The target is a PH domain-containing protein from Sphingomonadales.

Target sequence: MSAREVLFVGDEKAGKEIADFVSTLLLEGEQVVIATKGIRDGCAFTNRRILIVNKQGLTGKKVEVLSIALRSITAFSVENSGTFDLDAELKVYGSGFNLVEMKFTKGYKLKPVADLLAQAIL

Starting nanobody, numbered sequentially along the chain: QVQLVESGGGLVQAGGSLRLSCAASGFTDIILQMAWYRQAPGKEREWVAAISLVDGSTRYADSVKGRFTISRDNAKNTVYLQMNSLKPEDTAVYYCNVQTRKSPNLYEFYWGQGTQVTVSA

The predicted pose of the binder on its target:
């Protein structure tokens, strides 16, 4: 499976919309820990999975949500981006997929995300 | 292709009632949930109510509990929102939403065009 790329441009405050949207998908005992929003994309990290939200098509009448279980993640990396106005990349590797690549705009604090992932896979 | 058709919106005085309906057609994937959202001018779209097509359970936003009731037609993919004791703050465009499961790890959400509800003082 080829790499999947997702672009986020928001901050933690913009993530409330994403957290509210995915709340209907949460299981018993599941809580959103970190949420962030881009222009067409969003992401919520819960205590159990990563939910990647993508608006589809020109009309925006369809929204896709990809669910990635934390227990399926085997590795992740954080690196600075050298492209345009992006500061950092987060790559997530795991069973059942090859790579999910998440790019964040300048100033986004990735340490809380990295800590969440480290705690989930250790 | 897929279609979501909302109807039943209109102008009503505070304290009045309206019944919205949403007919879903053209879906090839299993529909897991149908829901209503609303968006008032200058505000973000907010969830109002949902009904599971798997087990029939219902959920409501706190702002509408006891006033709104979501229900479904068991014979088809149609849901209703009975809105009683309407208040001016219920004024919004009401959107039907359908959640499907395309594959084990992939959900899709579809939105209708919306129907206007206006509640006058």

All structures and binding outcomes described here are computed rather than measured.

The first mutant combines R59->G in CDR2 with F109->Y in CDR3 and is predicted to bind worse than the parent sequence, here the starting nanobody. Binder R59 only grazes target T24, whereas F109 rests against target F21, L25 and V65 and forms a backbone hydrogen bond with V63. A hydroxyl may suit that nonpolar patch poorly, but the mutant cannot be placed reliably on the target, and the substitutions' effects cannot be separated.

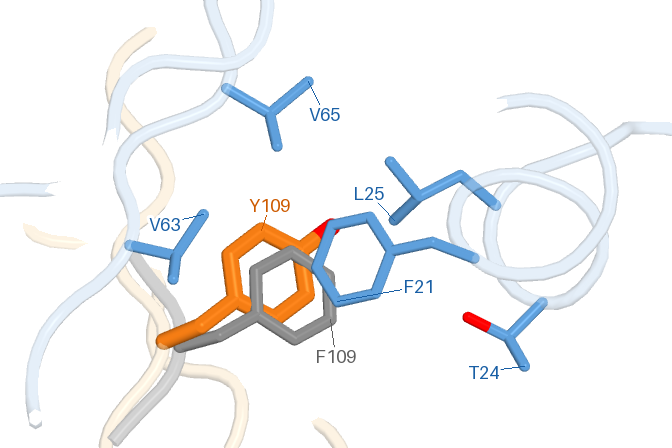
F109->Y overlaid on the parent's pose, with the old side chain gray, the new one orange and target F21, L25, V63 and V65 blue. Only one of the repeated predictions is pictured each time, with dashes for its possible hydrogen bonds; the discussion ignores those that don't recur across predictions.

With S52->Y in CDR2, the nanobody is predicted to bind worse. S52 has no persistent contact to lose and the mutant's pose is uncertain, so the contacts offer no explanation.

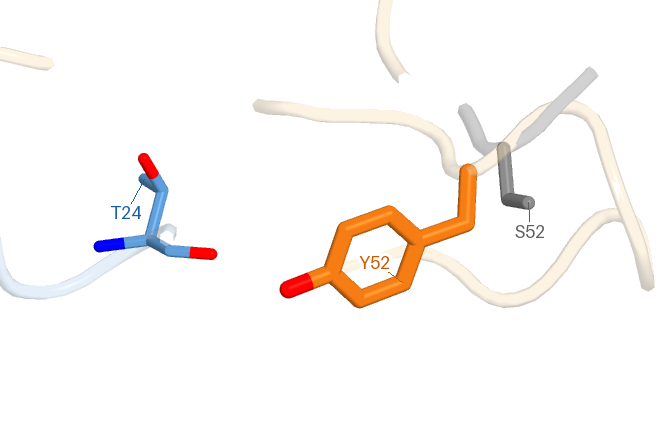
S52->Y with target T24.

Pairing L106->Y with Y110->H in CDR3 gives a mutant predicted to bind worse. In the parent sequence, L106 lies against E64 and L66 on a target strand, and Y110 against K62. No dependable pose emerges, and either the bulkier tyrosine or the smaller, more polar histidine could disturb this packing.

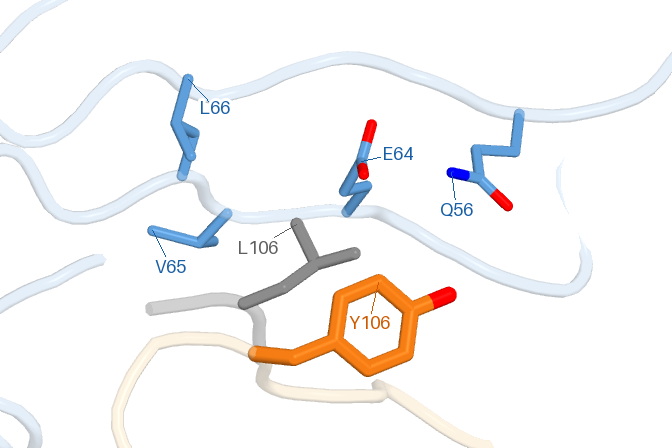
L106->Y with target Q56, E64, V65 and L66.

Q33->E in CDR1 is predicted to bind worse. Q33 only brushes target T24, and the mutant has no well-defined pose. As the side chains are similar in size, the added negative charge is the likely cause.

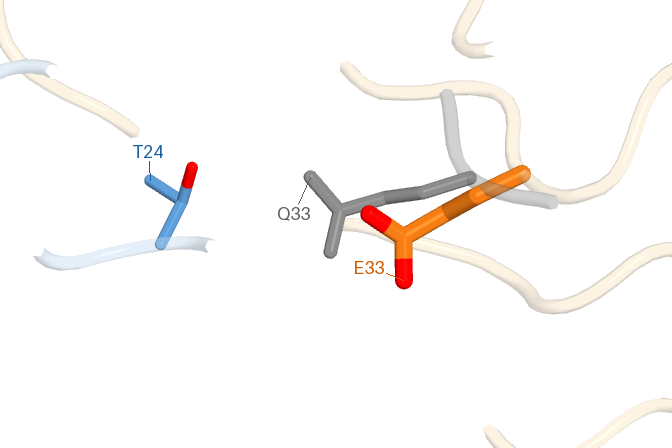
Q33->E with target T24.

The CDR3 substitutions L106->T and F109->I together are predicted to weaken binding. Threonine offers less nonpolar surface to target E64 and L66, and isoleucine lacks the ring that meets F21, L25 and V65. Either loss could matter, though the new contacts cannot be resolved.

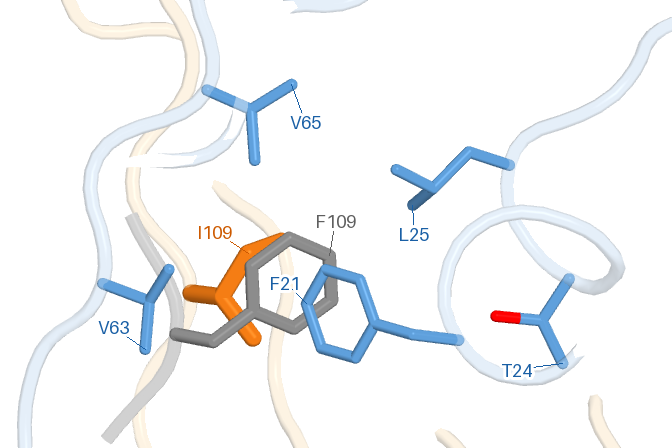
F109->I with target F21, T24, L25, V63 and V65.

A mutant carrying Y107->P and F109->M is predicted to bind worse. Both original rings contact target L25 and V65, and their backbones pair with V65 and V63, respectively. Proline cannot donate a backbone hydrogen bond and methionine is more flexible than phenylalanine, so either may contribute to the loss of a defined pose.

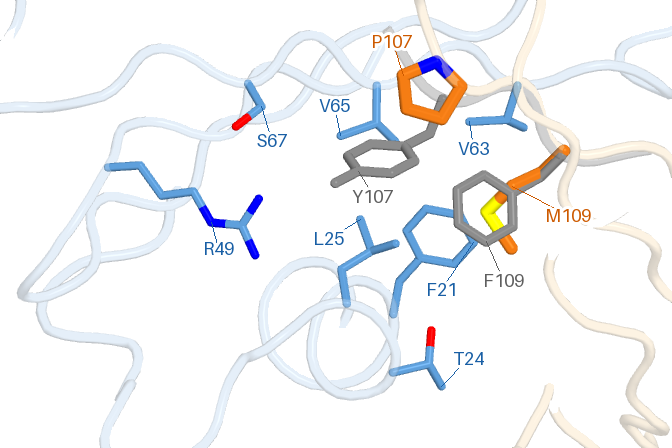
Y107->P and F109->M overlaid on the parent's pose, with target F21, L25, V63 and V65.

For E108->P in CDR3, the prediction is worse binding. E108 lies along target K62 and forms a salt bridge with it, while also sitting near the like-charged E64. The mutant's placement is unclear, but proline plausibly distorts the backbone between the strand-pairing binder residues Y107 and F109.

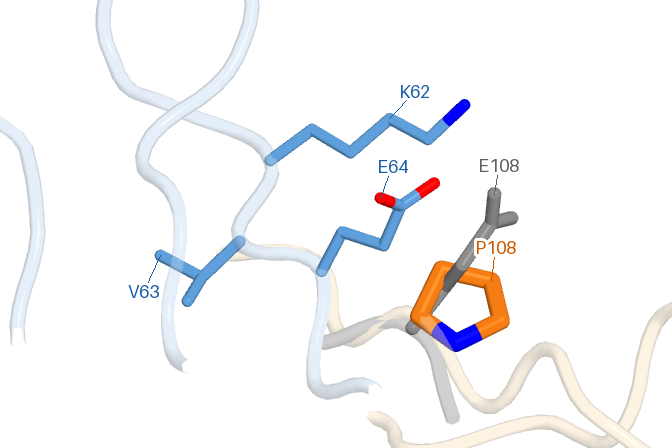
E108->P overlaid on the parent's pose, with target K62, V63 and E64.

Reversing the charge with E108->R also yields a mutant predicted to bind worse, without a reliable pose. Arginine could attract target E64, but repulsion from K62, the former salt-bridge partner, may outweigh that.

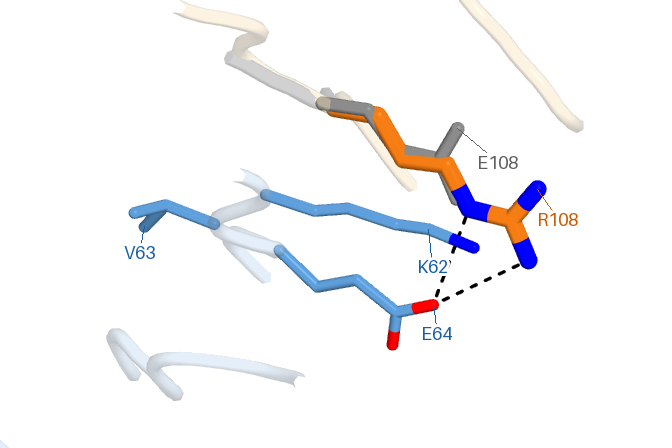
E108->R with target K62, V63 and E64.

R59->A with E108->K is predicted to bind worse, and its pose is unresolved. Lysine would again bring a positive charge toward target K62, although removing the R59 side chain, which skims T24, may also contribute.

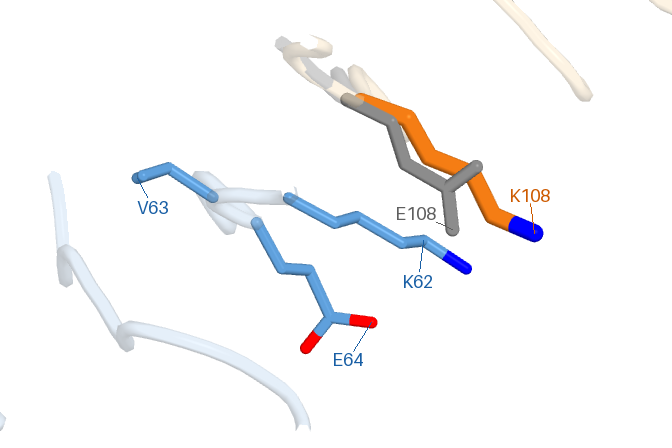
E108->K overlaid on the parent's pose, with target K62, V63 and E64.

Combining L106->I with E108->Y produces a mutant predicted to bind better, and it becomes the parent sequence. I106 keeps the contact with target E64 but loses L66. Y108 gives up the salt bridge and lies against both K62 and E64. A neutral side chain may suit these oppositely charged neighbors because it repels neither, though the gain belongs to the pair of substitutions.

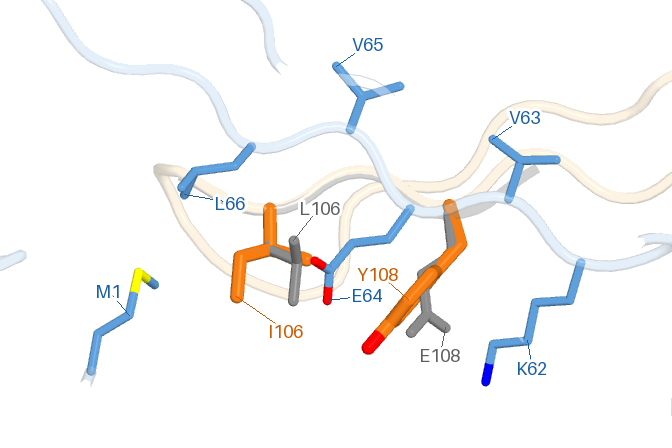
E108->Y and L106->I with target K62, E64 and L66.

On this background, Q33->V with S52->Y is predicted to bind far better, and both are carried forward. V33, like the glutamine, makes only marginal contact with T24 on the target helix. Y52 hydrogen-bonds to the T24 backbone, which serine did not, and binder Q99 gains a hydrogen bond to T24. Since S52->Y alone scored worse in the starting nanobody, any benefit from it appears to depend on V33, the altered CDR3 or both.

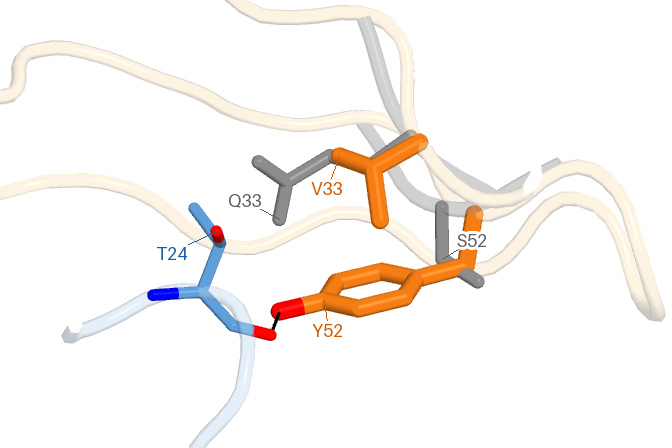
S52->Y and Q33->V with target T24.

The mutant with Y107->K and Y110->L is predicted to bind far worse. In the parent sequence, Y107 contacts target L25 and V65, pairs with the V65 backbone and hydrogen-bonds to R49, while Y110 rests on K62. The mutant has no trustworthy pose. Lysine would put a positive charge beside nonpolar residues and R49, and leucine offers K62 no ring, so either may be responsible.

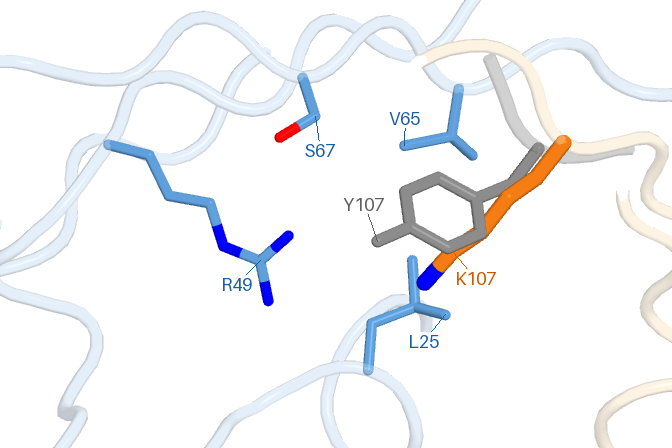
Y107->K overlaid on the parent's pose, with target L25, R49, V65 and S67.

I106->F together with Y110->R is predicted to bind worse. F106 reaches target L66 as well as E64, and binder Y108 gains a hydrogen bond to E64. However, R110 brings a like charge to target K62 while still lying against it, and binder Y107 loses its packing with V65. These costs may outweigh the added contacts.

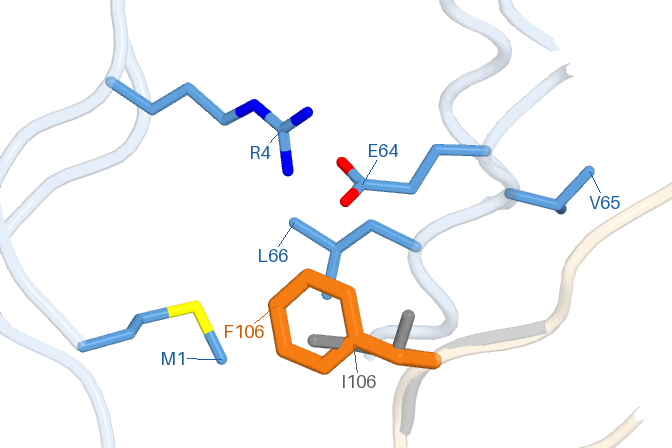
I106->F with target R4, E64, V65 and L66.

With Q99->G in CDR3, the nanobody is predicted to bind better, and this mutant becomes the parent sequence. Glycine loses the hydrogen bond to target T24 and makes no lasting contact, while binder Y107 loses its R49 hydrogen bond and V65 packing. These changes do not explain the gain, which might instead reflect less crowding or more backbone freedom at the base of CDR3.

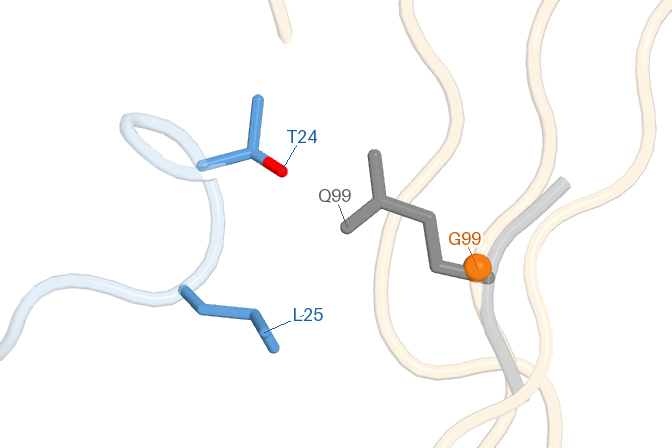
Q99->G with target T24 and L25.

Y52->F is predicted to bind about as well as the parent sequence and is not retained. F52 still rests on target T24 without the hydrogen bond to its backbone, and binder Y107 regains its R49 and V65 contacts. The hydroxyl thus seems dispensable when the ring remains.

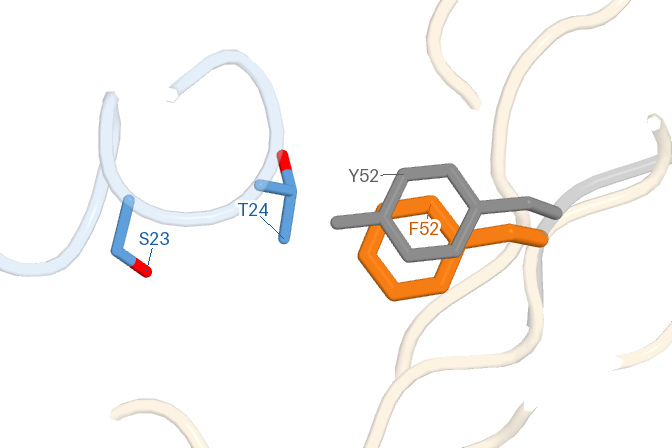
Y52->F with target S23 and T24.

Y108->V leaves predicted binding essentially unchanged, so tyrosine stays. Valine keeps the contact with target K62 and loses E64, while binder G112 gains a backbone hydrogen bond to K61. This suggests that an uncharged side chain compatible with a strand is enough here, with or without a ring.

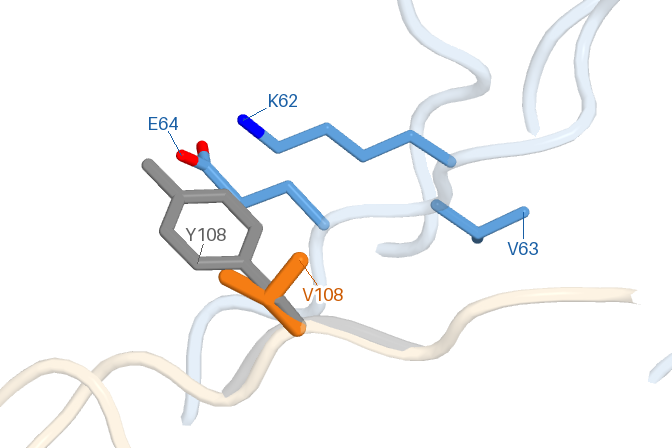
Y108->V with target K62, V63 and E64.

The best design carries Q33->V, S52->Y, Q99->G, L106->I and E108->Y. It is predicted to bind far better than the starting nanobody, with a confidently modelled interface.

Final sequence: QVQLVESGGGLVQAGGSLRLSCAASGFTDIILVMAWYRQAPGKEREWVAAIYLVDGSTRYADSVKGRFTISRDNAKNTVYLQMNSLKPEDTAVYYCNVGTRKSPNIYYFYWGQGTQVTVSA

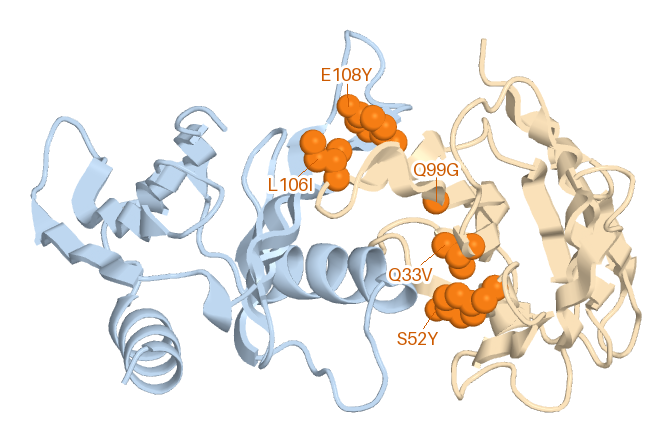
The final complex, with the target pale blue, the binder pale orange and the side chains that differ from the start as orange spheres.

The predictions favor a binder whose CDR3 runs alongside the target strand, with N105, Y107, F109 and framework W111 making backbone hydrogen bonds to target S67, V65, V63 and K61, respectively. Aromatic side chains cover the adjacent helix: Y107 meets target L25, F109 meets F21, L25 and V65, and framework Y37 and W111 meet F21. Every mutant altering binder Y107, F109 or Y110 is predicted to bind worse, which argues for keeping them, although none was changed alone.

Facing target K62 and E64, the predictions favor uncharged packing, with isoleucine at binder position 106, tyrosine or valine at 108 and tyrosine at 110. Around target T24, they favor valine at 33 together with tyrosine or phenylalanine at 52, and glycine over glutamine at 99. They disfavor proline in the paired stretch of CDR3, glutamate at 33 and positive charge at 108, and probably at 107 and 110 as well.